Engineer: The target is 6,7-dimethyl-8-ribityllumazine synthase from Planctomycetota.

Target sequence: MRQSKEEIISPVSAVGVRIGIVAADYHREIYQRLLDGAEAAFHKAGGLAADLRGATVDGIFDLPPVVAQMLRRSDIDAVVVIGCVVRGETRHDEFIVNSAFAQFTQLAVAHAKPVALAVLTVECLSQAKARSGGIKGDAGAFAMNAALRTHAQLVRLRQIENVEKKS

Starting minibinder: QLFDFSKDPARQLFRIAALADAGSPESRAEARRSFRALLEDPEFRRAVAEGRLTEYQRSYYREMRREFQ

Predicted structure:
Amino acid sequence: MRQSKEEIISPVSAVGVRIGIVAADYHREIYQRLLDGAEAAFHKAGGLAADLRGATVDGIFDLPPVVAQMLRRSDIDAVVVIGCVVRGETRHDEFIVNSAFAQFTQLAVAHAKPVALAVLTVECLSQAKARSGGIKGDAGAFAMNAALRTHAQLVRLRQIENVEKKS
Amino acid sequence: QLFDFSKDPARQLFRIAALADAGSPESRAEARRSFRALLEDPEFRRAVAEGRLTEYQRSYYREMRREFQ
């Protein structure tokens, strides 16, 4: 069942979709792998490089305000957030990640636009490599596809609402 | 820091690979033309010579060379 997920889910399309990508430039090899995976998935879905907007920040705590600014833009339909946290680098790694995730959820709801997360929390860098285009999959690609699918659902819901108001 | 995905020629490898995998003769022909044009881009040639392709980009570059050369 897991290996057939793509066969169950409708194809995703990036045609006409504008995506903001905000990446924490921390653990550079991992963030680069996540970014490349997300970018590859966008193009596989028919996306164009001109429809991607990128920004980097220094750390996880710097992500929410930049994500918020991206979401305010009328030329951004969804945001993909990239980062990597290795447990033990600070005493509050889990609190830091949970606080940022709560902010991203609030921002997505407030703007009615997807905020998809490719923010890995791992015990070591080999775990992060495995999940960023390794044997455990590609978290960057997964996040991009999730943003595209959620955006498509929001478009459908807005279309249904518009038809109902005219009736 | 802001960056523009369309200004780095090496990033074209992602689109070229997507077109090659799309399965239609039209997409494959476009992938081939785009890859040949990329090989002639001075900034791309410099990136390859200086070892600046990412792991993903190197993988796609080798695949596209095998496919279209």

Analyst: Every structure and binding outcome here is computed, not measured.

Engineer: What does A22->R do? The binder's A22, in helix 1, has no steady contact with the target.

Analyst: It is predicted to be neutral. The arginine hydrogen-bonds to the backbone of target H43, apparently to little effect. The starting design remains the reference.

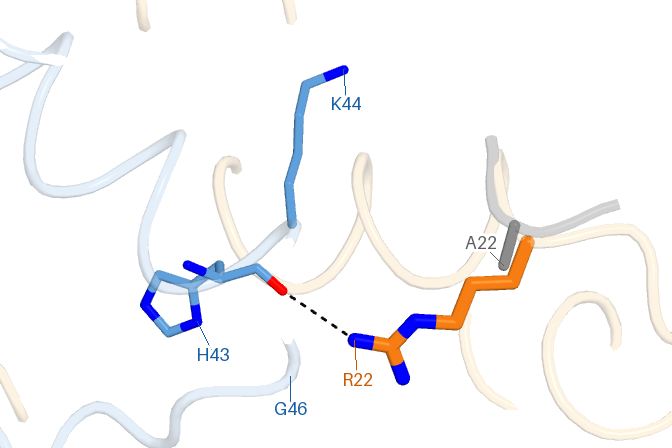
A22->R near target H43, K44 and G46, with the old side chain gray, the new one orange and target residues blue. Dashes in these pictures mark polar contacts in a single prediction; the discussion ignores those that don't recur across predictions.

Engineer: And Y56->M, in helix 4? The tyrosine lies against target R33, D36 and G37 and hydrogen-bonds to D138.

Analyst: This is predicted to stabilize the complex, and it becomes the reference. Methionine keeps only the packing against D36, so the contacts don't explain the gain.

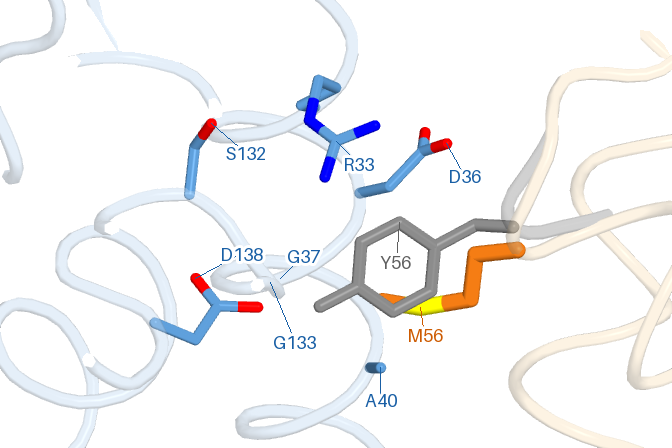
Y56->M with target R33, D36, G37 and D138.

Engineer: What about L2->A with F5->L, in the N-terminal loop? L2 grazes target G54 and A55, while F5 nestles among I21, L35, E39, L52, R53 and G54.

Analyst: The pair is predicted to be strongly deleterious. A2 only brushes the target, and L5 retains just L35 and L52. Binder R11 gains target L35, but binder F14 loses H43. An underfilled pocket is a plausible cause, though the edits aren't separated here.

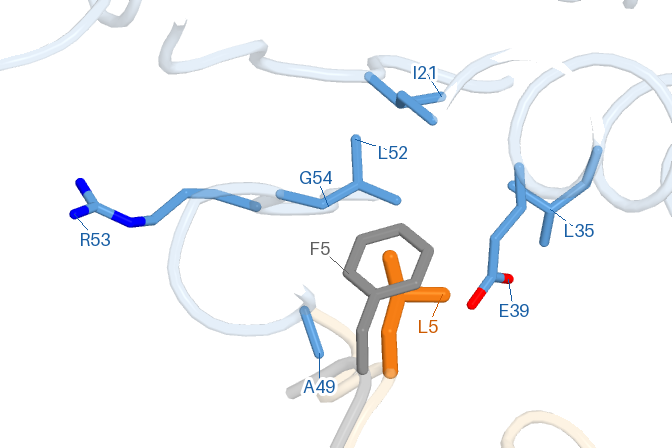
F5->L with target I21, L35, E39 and L52.

Engineer: Does A22->R behave differently alongside M56? The alanine still has no steady partner.

Analyst: It is again predicted to be neutral, and is not kept. R22 bonds to the backbone of target H43, and binder Q1 gains a backbone hydrogen bond to target T56. Extra hydrogen bonds evidently need not help.

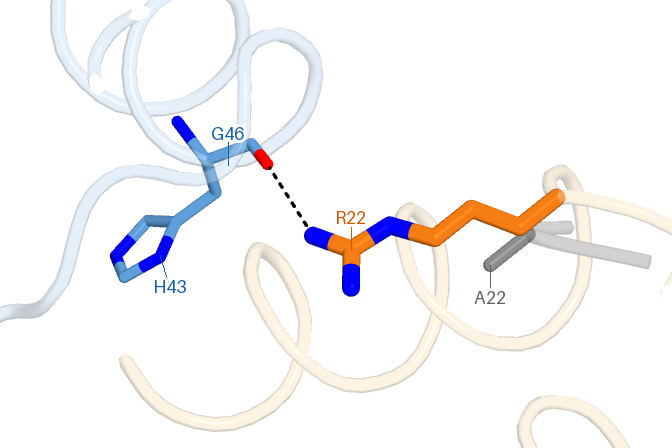
A22->R near target H43 and G46.

Engineer: Suppose we combine F5->Y and F14->I. F5 occupies its pocket, and F14, in helix 1, covers target D36, E39, A40 and H43.

Analyst: Together they are predicted to destabilize the complex greatly. Y5 loses target I21 and L35, and I14 touches only D36. Binder T54 also lets go of D36, while salt bridges form from binder R11 and D21 to target D36 and K44. The hydroxyl may suit a greasy pocket poorly, or isoleucine may cover too little.

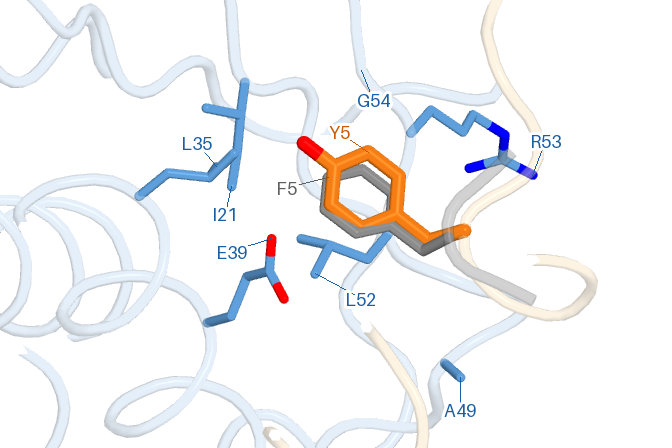
F5->Y with target I21, L35, E39 and L52.

Engineer: How about L2->K with F5->W? L2 is at the fringe, and F5 sits between the target's helix and strands.

Analyst: The prediction is strongly deleterious. K2 skims target R28, and W5 keeps I21, L35 and G54. Binder Q1 and F3 lose their backbone hydrogen bonds to target T56 and G54. The larger ring may pry the loop away, but lysine could contribute.

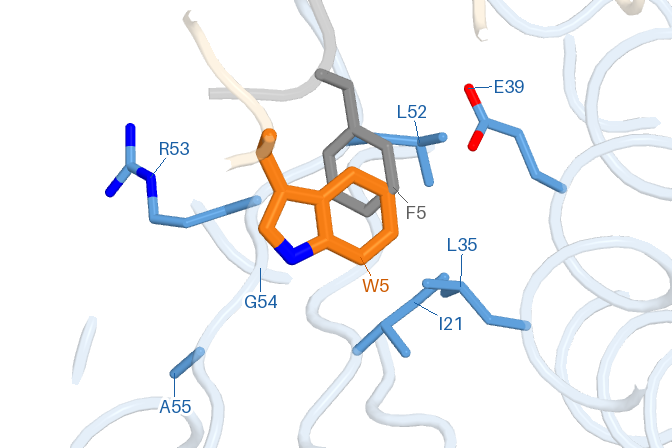
F5->W with target I21, L35 and G54.

Engineer: What of F3->I with E40->R? F3 pairs its backbone with target G54 and rests on G54, A55 and T56. Binder E40, in helix 2, has no steady target contact.

Analyst: This variant is predicted to be beneficial and becomes the reference, with M56 retained. I3 makes the same contacts, and R40 has no steady partner either. Isoleucine favors strand geometry, which might help, but neither edit can be credited alone.

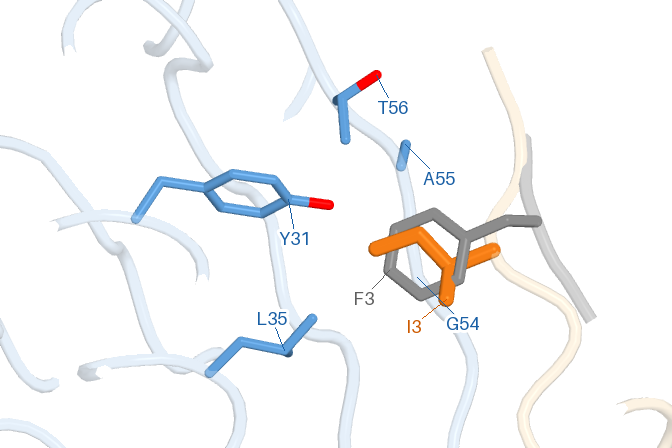
F3->I with target G54, A55 and T56.

Engineer: And R15->F with M56->L? R15 leans on target H43, and M56 on D36.

Analyst: These are predicted to destabilize the complex. F15 keeps H43 and adds target L48, while L56 still touches D36. The contacts offer no clear reason for the loss.

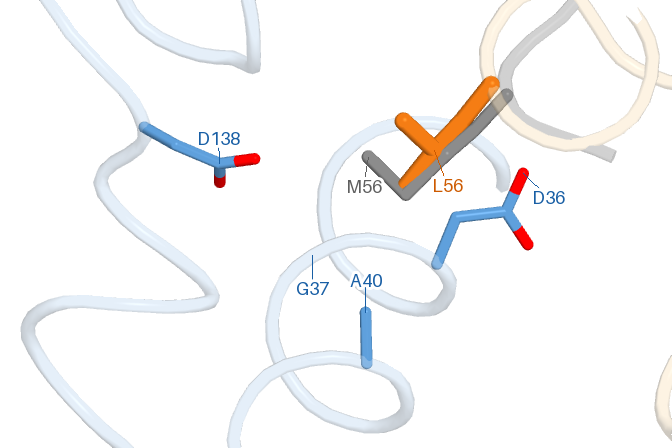
M56->L with target D36, G37, A40 and D138.

Engineer: What happens with R11->G and A18->R? R11 packs against target E39 and forms a salt bridge with it. A18 sits against H43 and K44.

Analyst: They are predicted to be severely deleterious. No reliable binding arrangement emerges, so new contacts can't be described. Glycine removes the bridging charge and may loosen helix 1, while arginine could crowd or repel K44.

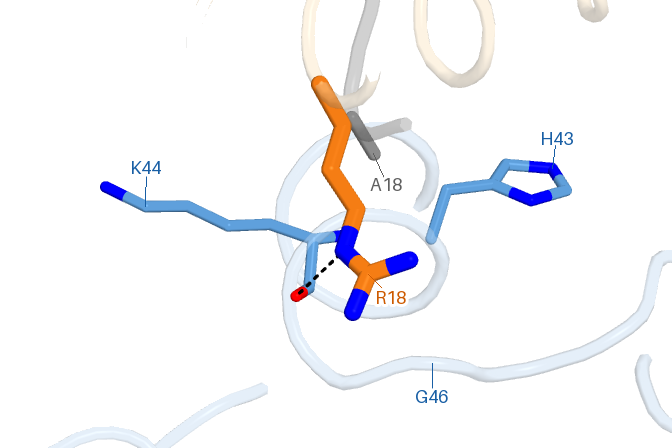
A18->R near target H43, K44 and G46.

Engineer: What about R11->D alone, at the position paired with target E39?

Analyst: A large destabilization is predicted. The binder shifts, and D11 lies against target H43 without the salt bridge. Binder F5 loses L35, and F14 loses D36 and E39, despite some new contacts elsewhere. A negative charge probably fits badly beside this acidic stretch.

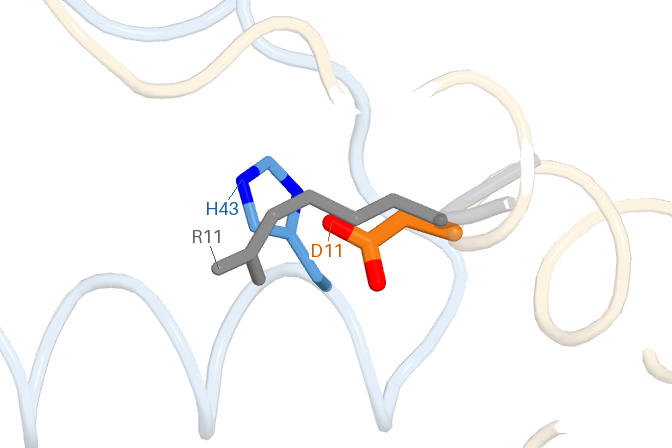
R11->D with target H43, the old binder overlaid on the new pose.

Engineer: And I3->N? I3 lies along target G54, A55 and T56, with a backbone bond to G54.

Analyst: That is predicted to be highly deleterious. N3 keeps the backbone bond but loses the packing, and binder Q1 loses its bond to target T56. Nonpolar packing here likely holds the loop against the strand.

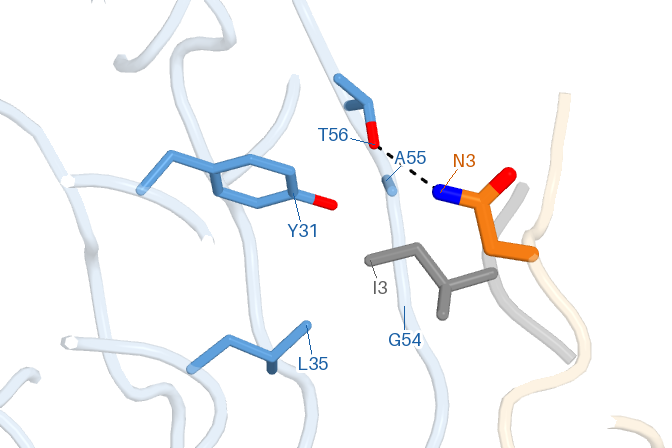
I3->N with target G54, A55 and T56.

Engineer: What does F5->L do by itself? The ring reaches from target I21 and L35 across to E39 and L52 through G54.

Analyst: Even alone, it is predicted to destabilize the complex sharply. Leucine touches only L52. Binder F14 loses target H43, while R11 gains L35 and a salt bridge to D36. Being hydrophobic seems insufficient without the ring's size and shape.

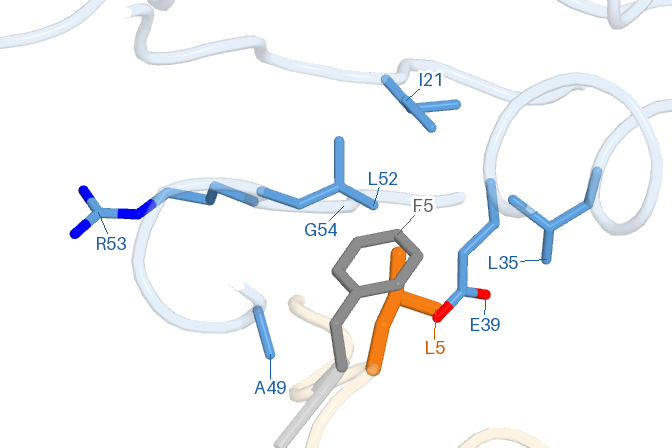
F5->L with target I21, L35, E39 and L52.

Engineer: How does F14->T fare? F14 spans target D36, E39, A40 and H43.

Analyst: It is predicted to be strongly deleterious. Threonine keeps only E39 and A40, although binder I3 gains target L35 and R11 bridges to D36. A small side chain probably cannot cover this helix face.

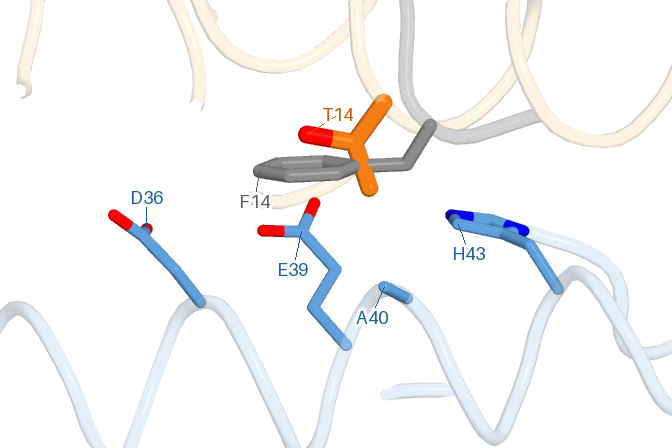
F14->T with target D36, E39, A40 and H43.

Engineer: And T54->D? This binder loop residue touches target Q32 and D36 and hydrogen-bonds to D36.

Analyst: The complex is predicted to be much less stable. The packing and hydrogen bond disappear, leaving aspartate close to D36. Repulsion probably replaces a well-matched hydroxyl.

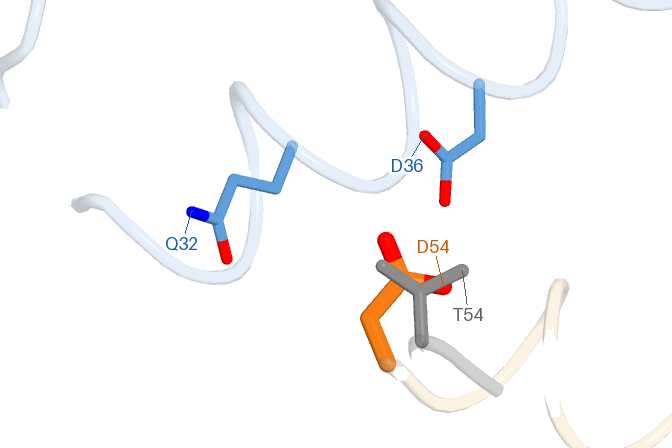
T54->D with target Q32 and D36.

Engineer: What about I3->Y with F14->N? I3 rests on the target's G54 to T56 strand, and F14 on the helix face from D36 to H43.

Analyst: The combination is predicted to be very deleterious. Y3 holds only G54, while N14 hydrogen-bonds to D36 and touches E39. Binder L2 and D4 pick up target R53, but Q1 loses T56 and F5 loses G54. Reduced packing at either edited site could be responsible.

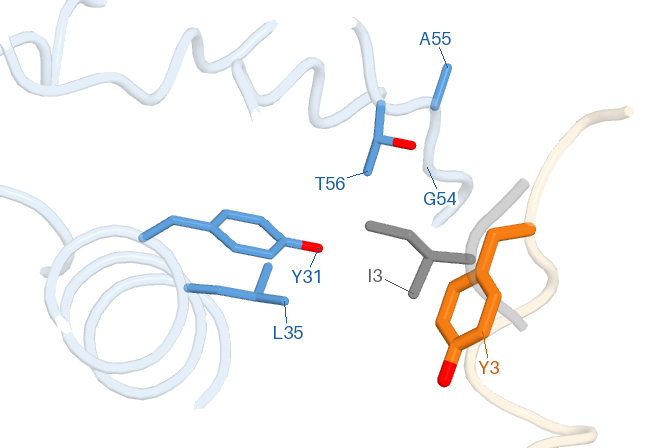
I3->Y with target G54, A55 and T56.

Engineer: And F5->R, replacing the ring that contacts target I21, L35 and E39 and the neighboring strand?

Analyst: It is predicted to destabilize the complex markedly. Arginine forms a salt bridge with E39 but gives up the pocket packing. Binder Q1 loses its backbone bond, and I3 stops packing against target G54 and A55. The charge pair apparently cannot replace a buried ring.

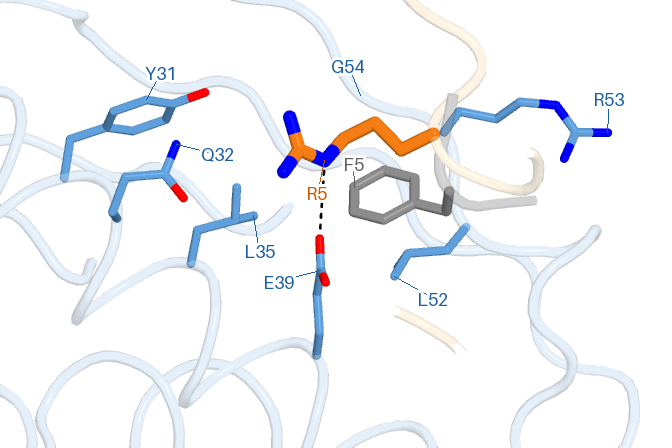
F5->R with target I21, L35, E39 and L52.

Engineer: What about F5->V, in that same pocket around target I21, L35 and L52?

Analyst: It too is predicted to be strongly deleterious. Valine reaches only L52, and binder F14 loses target H43. Like leucine, it probably leaves the pocket underfilled.

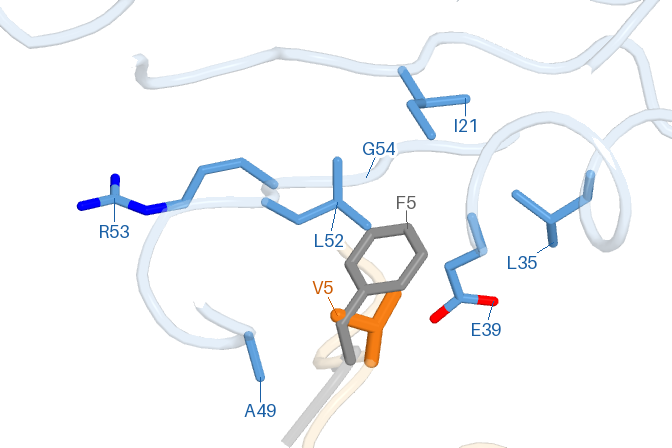
F5->V with target I21, L35, E39 and L52.

Engineer: Which design is best overall?

Analyst: The reference carrying F3->I, E40->R and Y56->M. Its complex is predicted to be far more stable than the starting one, with a confidently modelled interface.

Final sequence: QLIDFSKDPARQLFRIAALADAGSPESRAEARRSFRALLRDPEFRRAVAEGRLTEMQRSYYREMRREFQ

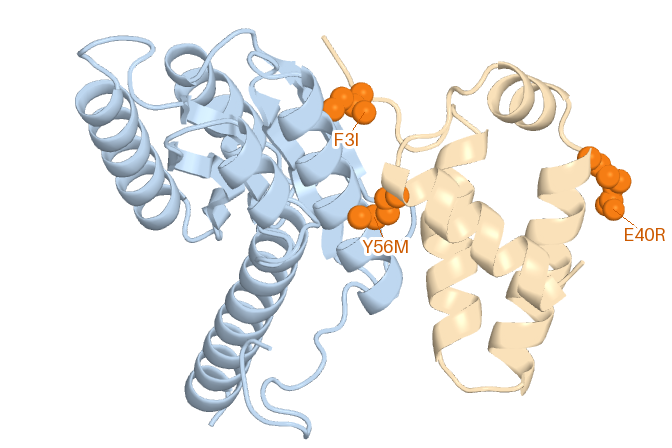
The final complex, with the target pale blue, the binder pale orange and the changed side chains as orange spheres.

Engineer: So what does this target want from a binder?

Analyst: The predictions favor a loop paired with the target's strand at G54 and T56, with a nonpolar residue such as isoleucine at binder position 3. They favor phenylalanine at position 5, filling the pocket around target I21, L35 and L52. Along the target's helix, they favor binder R11 opposite E39, F14's broad ring across D36 to H43, and T54's hydroxyl at D36. Methionine is preferred over tyrosine at position 56, for unclear reasons.

They disfavor smaller or charged residues at position 5, small polar ones at 3 and 14, and aspartate at 11 or 54, near the target's acidic residues. New polar contacts do not appear to make up for lost packing at positions 5 and 14.